Binding a loop-rich site on a DUF4258 domain-containing protein

A site made mostly of loops poses an awkward chemical problem: hydrophobic side chains lie among charges and exposed backbone, and a binder has to cover them without leaving polar groups buried and unpaired. The target here is a DUF4258 domain-containing protein from Sphingomonadales, and the binder is a helical minibinder of 85 residues. All structures and effects described come from a structure prediction model, and real binding may differ.

Target sequence: MRQATAKTVVDFKPSAERIQQTIRAIAEKDHKVFFGPHSKRRMHERGITRLDAVRVLKKGHVDGVIVPGDKVGEWKCKITGKVKGSREIGVVTIVSNGTSIFVKTVEWEDL

Starting binder: PAWQADLDEVDRLGNEERYAEALAVLRRAARDNPDALREEPDPDADELSFRKYVAWYVGAFQRLDLTDAERAAVQRIVDLLRANQ

Here is the predicted structure of the unmutated complex.
């Protein structure tokens, strides 16, 4: 057994600290952050770039509760952080199996 | 709801890899809340129903490398889900 303890799947609710660390590690790999049509539309309308959202995933904090996604291994949470200037956005994400992020929506937090 | 504390305990024990203890808590929660298990989920709700939570955790345990005793414990919970449709 070469990797008997490597956990790539999060089967039980992680702490805010752990899911933040997981999200940051995933966001360093740009091929593992996916944006849905709803989030793409919101970003286009509001002038938020993919790089802005990824920066928030890398540097932001969990805001609110962590809940299961639809499938086992999925955890849903919101990451909030600053973009250009002093404005904040919230990035609502589903983390799948500790290996990929689906961005469900992006919202301005100061509106 | 009273079962939320039980689900939090399942998460704590599961993260400590104490699967038999986590399964005992989950089974007790399911056994003690049959009305919550029978409740139809609201498809528009943001929160999972208790039944969906229990089914979700059964699936999570089934992905783990369990002992035979732990697999039997999972089956007992599956049986409770079937009995409370």
């Amino acid at each position: 057994m070469r990797q008997a303890t490597a956990k790539t799947v999060v089967d039980f609710k992680p702490s805010a600290e752990r899911i933040q660390q997981t999200i940051r590690a995933i966001a360093e790999k740009d091929h593992k952050v996916f944006f849905g049509p709803h989030s793409k539309r919101r970003m286009h309308e509001r002038g938020i770039t993919r790089l802005d959202a990824v920066r928030v995933l890398k540097k932001g904090h969990v805001d609110g509760v962590i809940v299961p996604g639809d499938k086992v291994g999925e955890w849903k949470c919101k990451i909030t952080g600053k973009v250009k200037g002093s404005r904040e956005i919230g990035v609502v994400t589903i983390v799948s199996n500790g290996t990929s992020i689906f961005v469900k929506t992006v919202e301005w937090e100061d509106l | 709801p009273a079962w939320q504390a039980d689900l939090d305990e399942v998460d704590r024990l599961g993260n400590e890899e104490r699967y038999a203890e986590a399964l005992a808590v989950l089974r007790r929660a399911a056994r003690d809340n049959p009305d919550a298990l029978r409740e139809e989920p609201d498809p528009d709700a943001d929160e999972l129903s208790f039944r969906k939570y229990v089914a979700w955790y059964v699936g999570a345990f089934q992905r783990l490398d369990l002992t035979d005793a732990e697999r039997a414990a999972v089956q007992r919970i599956v049986d409770l889900l079937r009995a409370n449709q």

At the start, binder Y19, Y57, F61 and L64 gather around target F12, while binder D8, D11 and N15 engage target K13. Binder W56 and R63 lie along the target loop running from P68 to V72. Each mutant is compared with the parent sequence, meaning the best design so far, and its mutations are carried forward only where stated.

F61→V, in binder helix 4, is predicted to bind much worse. The phenylalanine rests against target F12, whereas the mutant cannot be placed reliably on the target. A short, branched valine probably fails to reach that ring.

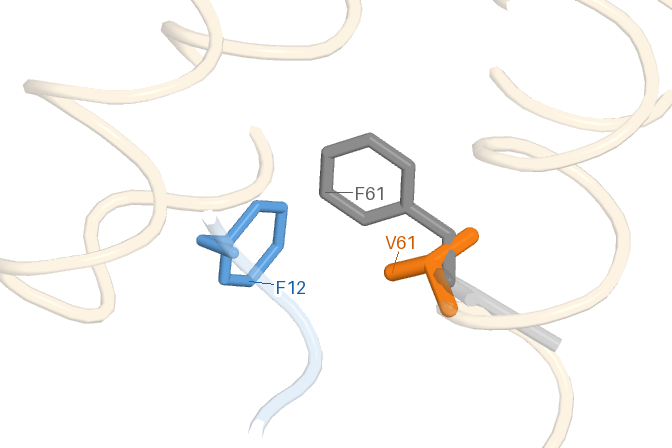
F61→V laid onto the earlier pose, with the old side chain gray, the new one orange and target F12 blue. In every panel, a dashed line is a polar contact in that particular model; only those that persist from model to model count as bonds in the text.

L64→N, in the loop after helix 4, leaves predicted binding about the same. Packing against target F12 gives way to a hydrogen bond with target D11. Binder N15 also gains contact with F12 while binder R63 loses target V9, so gains and losses may cancel.

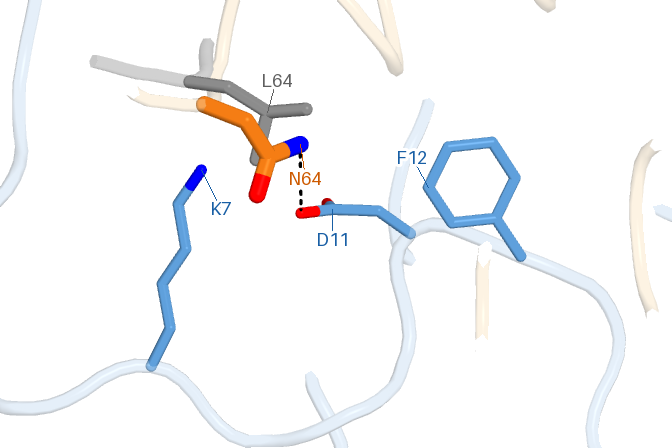
L64→N with target K7, D11 and F12.

With F61→Y, the binder is predicted to bind far worse. No dependable pose remains, although the ring that met target F12 has only gained a hydroxyl. Taken with the valine result, this suggests a snug, nonpolar space where aromatic character alone is insufficient.

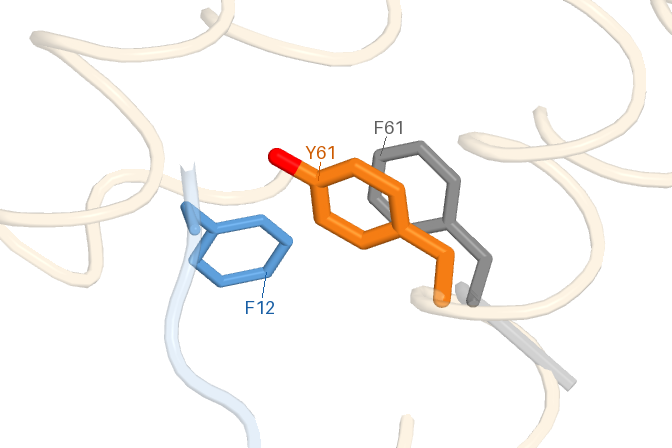
F61→Y beside target F12.

F61→M/L64→F is also predicted to bind much worse. Both original side chains touch target F12, and the mutant's placement is uncertain. The replacements are still hydrophobic, which points to shape as the difficulty, though neither can be blamed individually.

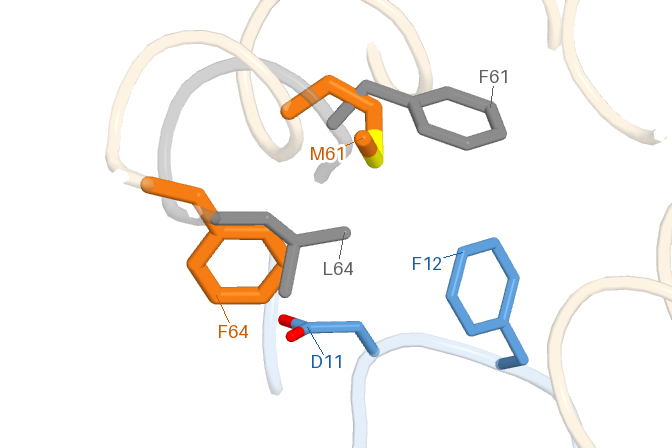
F61→M/L64→F laid onto the earlier pose, with target D11 and F12.

The mutant D8→L/Y19→I, altered in helices 1 and 2, is predicted to bind worse. It removes the carboxylate that pairs with target K13 and a ring that lies against target F12. Either loss could matter, and there is no trustworthy complex to distinguish them.

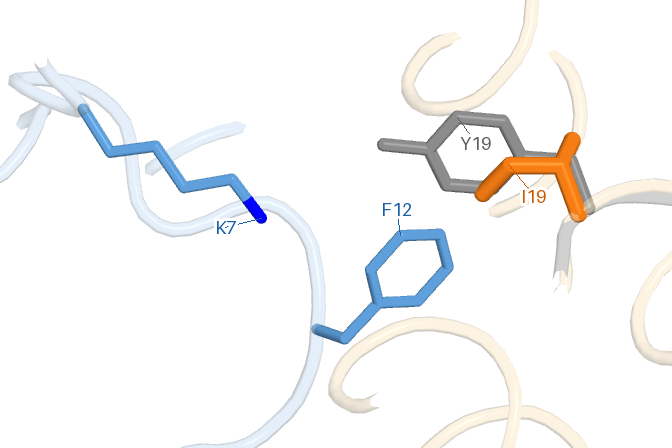
Y19→I laid onto the earlier pose, with target K7 and F12.

Y53→Q/G59→S, both in helix 4, is predicted to bind much better and becomes the parent sequence. Glutamine only grazes target P68, where tyrosine packed, and serine, like glycine, only brushes target V72. Elsewhere, binder D46 gains a salt bridge to target K76, binder N15 settles against target F12, and binder R63 loses target V9. Contacts at the mutated positions do not explain the gain. A small resettling or a steadier helix without glycine might, but the two mutations are not tested separately.

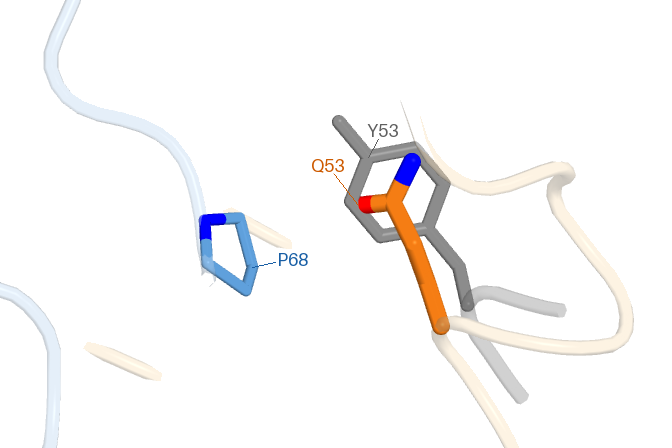
Y53→Q beside target P68.

In helix 1, V10→Y/G14→N gives a mutant predicted to bind far worse. Both original residues sit at the fringe of target F12, and the mutant has no convincing bound arrangement. The larger side chains may crowd this part of the interface.

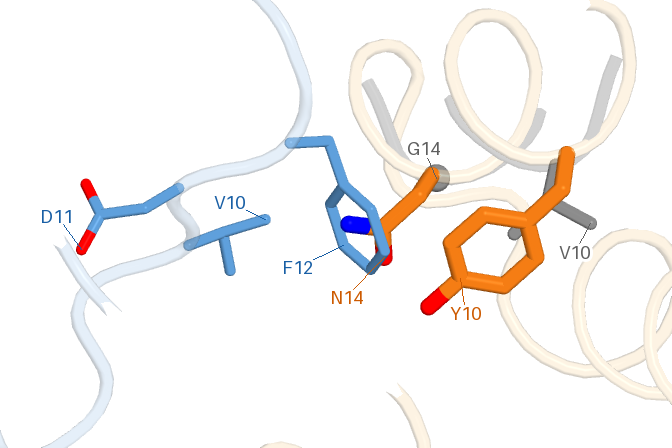
V10→Y/G14→N laid onto the earlier pose, with target V10, D11 and F12.

L66→E, in the loop after helix 4, is predicted to bind much worse. Leucine scarcely reaches target R2, and glutamate yields no reliable pose despite its complementary charge. So slight a contact does not explain the loss; leucine may instead support the binder's own fold.

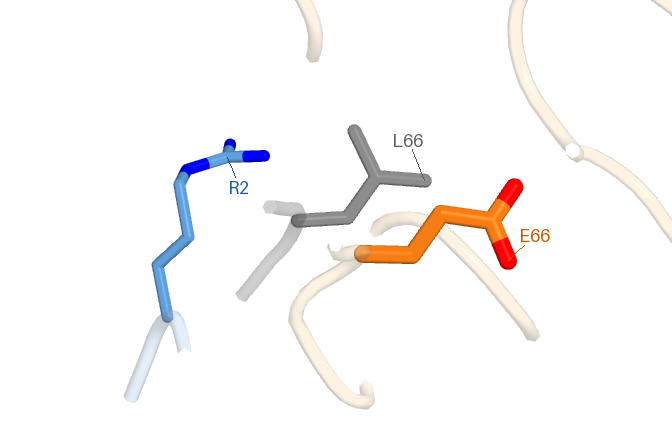
L66→E near target R2.

The pair A60→V/T67→Y, in helix 4 and the following loop, is predicted to bind far worse. In the parent sequence these residues lightly touch target V72 and R2, respectively, and the mutant's contacts are uncertain. Added bulk at either position could be responsible.

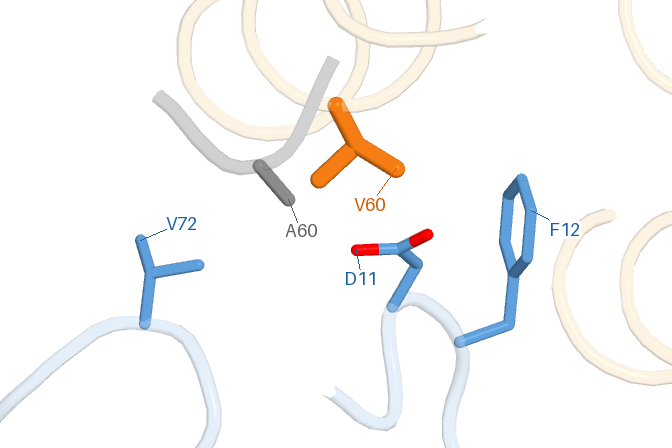
A60→V with target D11, F12 and V72.

A60→P alone is likewise predicted to bind much worse. Alanine makes only glancing contact with target V72, yet its replacement leaves no credible complex. Proline lacks the backbone amide hydrogen a helix needs and probably distorts the segment carrying binder W56, F61 and R63.

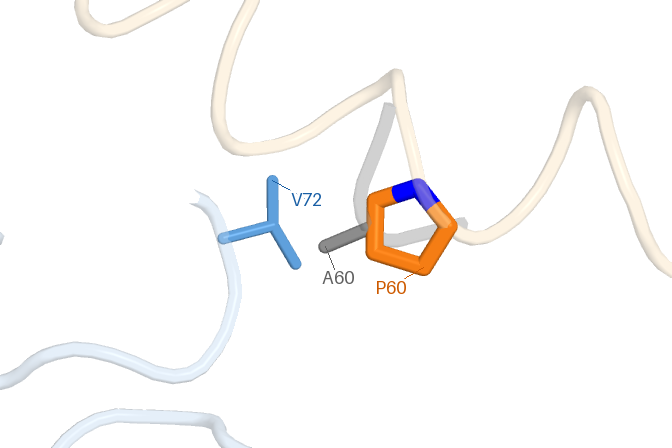
A60→P laid onto the earlier pose, with target V72.

For D11→I/A60→E, the prediction is far worse binding. Binder D11 normally lies against target K13 and hydrogen-bonds to its backbone, and the mutant has no dependable placement. An isoleucine side chain cannot make that bond, while glutamate adds bulk and charge near target V72. Either could do the damage.

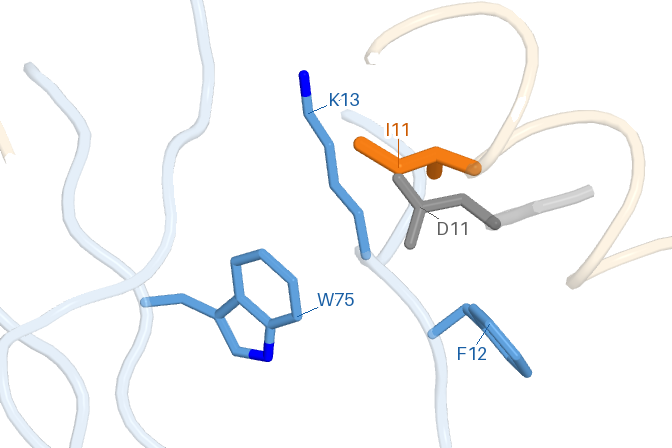
Binder D11→I with target F12, K13 and W75.

L64→N, now on the background of Q53 and S59, is predicted to bind better and joins the parent sequence. As before, it exchanges packing on target F12 for a hydrogen bond to target D11, but this time nothing else is gained or lost. The value of that exchange appears to depend on the surrounding sequence.

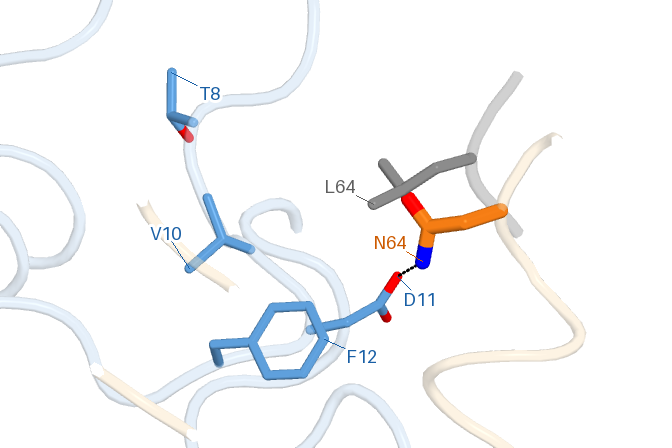
L64→N with target T8, V10, D11 and F12.

The helix 1 mutant D11→N is predicted to bind much worse. Asparagine is nearly the same size as the aspartate that bonds to the backbone of target K13, yet no reliable pose results. The charged carboxylate, a stronger hydrogen-bond acceptor, is probably what matters beside this lysine.

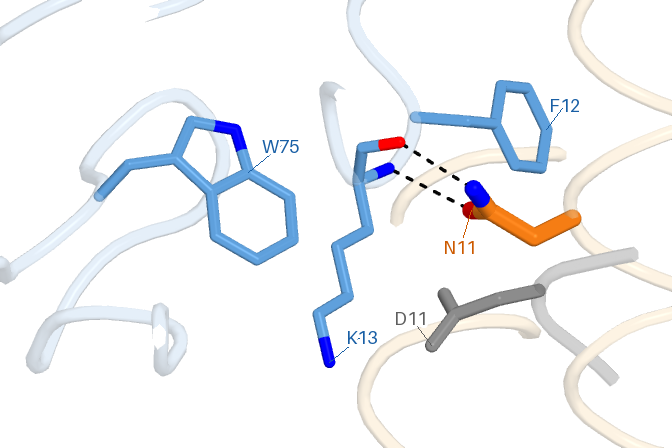
Binder D11→N with target F12, K13 and W75.

One helical turn away, D8→M is predicted to bind far worse. Methionine cannot form the salt bridge to target K13, and the binder's position becomes uncertain. This agrees with the earlier mutant containing D8→L and suggests that the negative charge is needed.

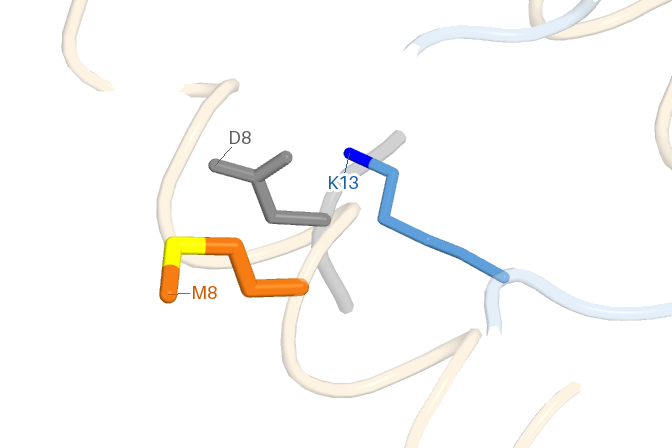
D8→M beside target K13.

Much worse binding is also predicted for D11→M/N15→Q. Both original residues hydrogen-bond to the backbone of target K13, and binder N15 also leans on target F12. The mutant gives no convincing complex, plausibly because bonds to backbone demand both the proper polar group and the proper reach.

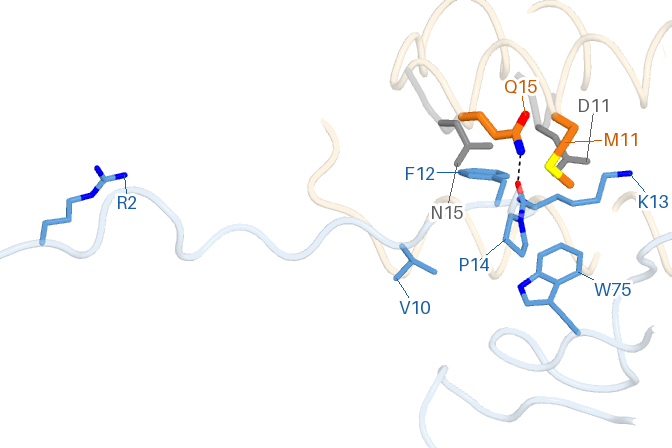
Binder D11→M/N15→Q with target residues including F12, K13 and P14.

W56→Q, in helix 4, is predicted to bind far worse. Tryptophan packs against target D11, P68, K71, V72 and W75 and hydrogen-bonds to the backbone of G69 and K71. Glutamine holds no consistent contact, the binder shifts, and binder D46 loses a salt bridge to target K104. The broad indole ring appears to anchor the binder on this loop.

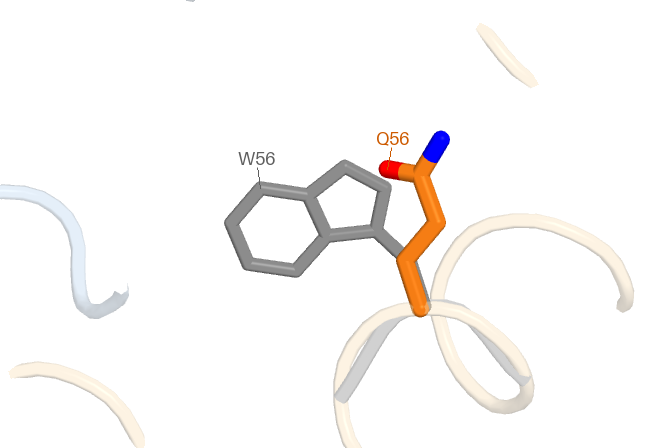
W56→Q, with the old binder laid onto the new pose and no target residue close enough to draw.

The loop mutant D46→W is predicted to bind better and becomes the parent sequence. Aspartate's salt bridges to target K76 and K104 are replaced by packing against target V67, K76, C77 and V92, along with a backbone hydrogen bond to K76. Binder E47 also comes to rest on V67. Covering this largely nonpolar patch seems to be worth more than ion pairs that must compete with water.

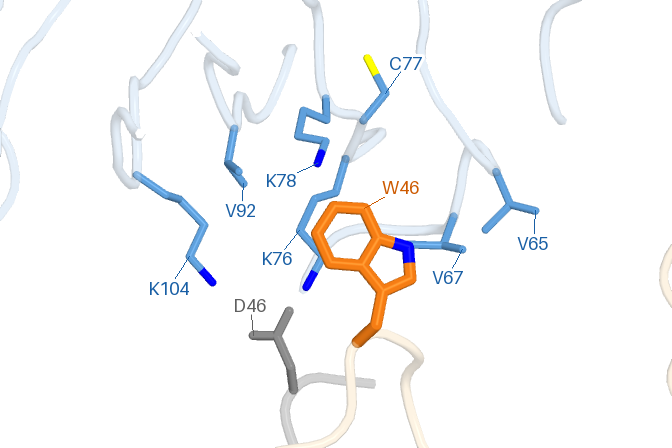
D46→W with target residues including V67, K76, C77, V92 and K104.

With L48→E/S59→D, in that loop and helix 4, the binder is predicted to bind much worse. Position 48 moves from skimming target P68, G69 and D70 to packing on V67, while position 59 stays against target V72. Binder D11 and N15 gain contacts around target F12 and K13, but binder W46 and E47 lose V67, and binder W56 loses target D11. The added negative charge may disturb the seating of both tryptophans.

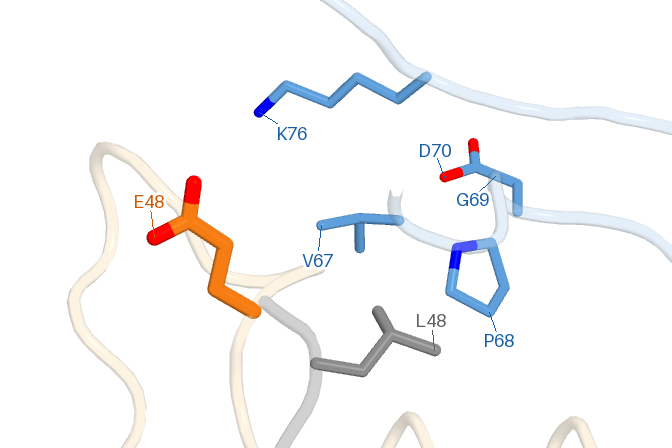
L48→E with target V67, P68, G69, D70 and K76.

W46→F is predicted to bind about as well as the parent sequence, which keeps its tryptophan. Phenylalanine retains the packing on target V67 and K76 and the backbone hydrogen bond, but gives up C77 and V92. The retained contacts probably supply most of the benefit.

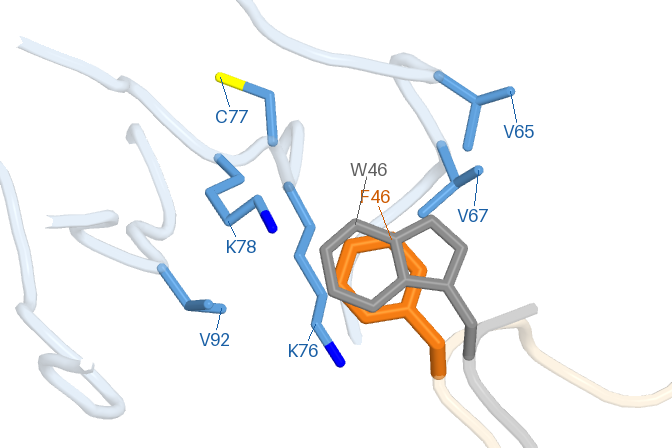
W46→F with target V65, V67, K76, C77, K78 and V92.

The best design overall carries D46→W/Y53→Q/G59→S/L64→N. It is predicted to bind much better than the starting binder, and its interface is modelled with confidence.

Final binder: PAWQADLDEVDRLGNEERYAEALAVLRRAARDNPDALREEPDPDAWELSFRKQVAWYVSAFQRNDLTDAERAAVQRIVDLLRANQ

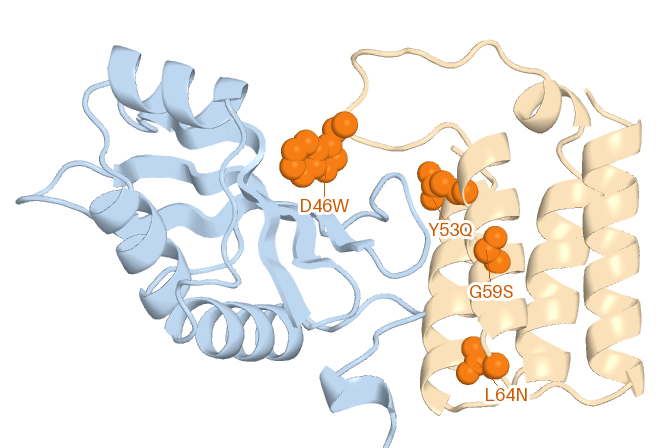
The final complex, with the target pale blue, the binder pale orange and side chains that differ from the start as orange spheres.

For this target, the predictions favor aromatic packing bordered by precisely placed polar groups. Target F12 is best met by phenylalanine at binder position 61, with Y19 and Y57 alongside. Target K13 calls for aspartates at binder positions 8 and 11, accompanied by N15. Tryptophan at binder position 56 holds the target loop from P68 to V72, and either tryptophan or phenylalanine at 46 covers target V67 and K76. Binder R63 and N64 offer target D11 a salt bridge and a hydrogen bond, with N64 helping once Q53 and S59, favored as a pair, are present.

The predictions argue against neutralizing binder D8 or D11, reshaping F61, giving up the ring of W56, putting proline at 60 or replacing L66 with an acid. Less certainly, because the mutations come in pairs, they also disfavor extra bulk at binder positions 10, 14, 60 and 67, and added negative charge at 48 and 59.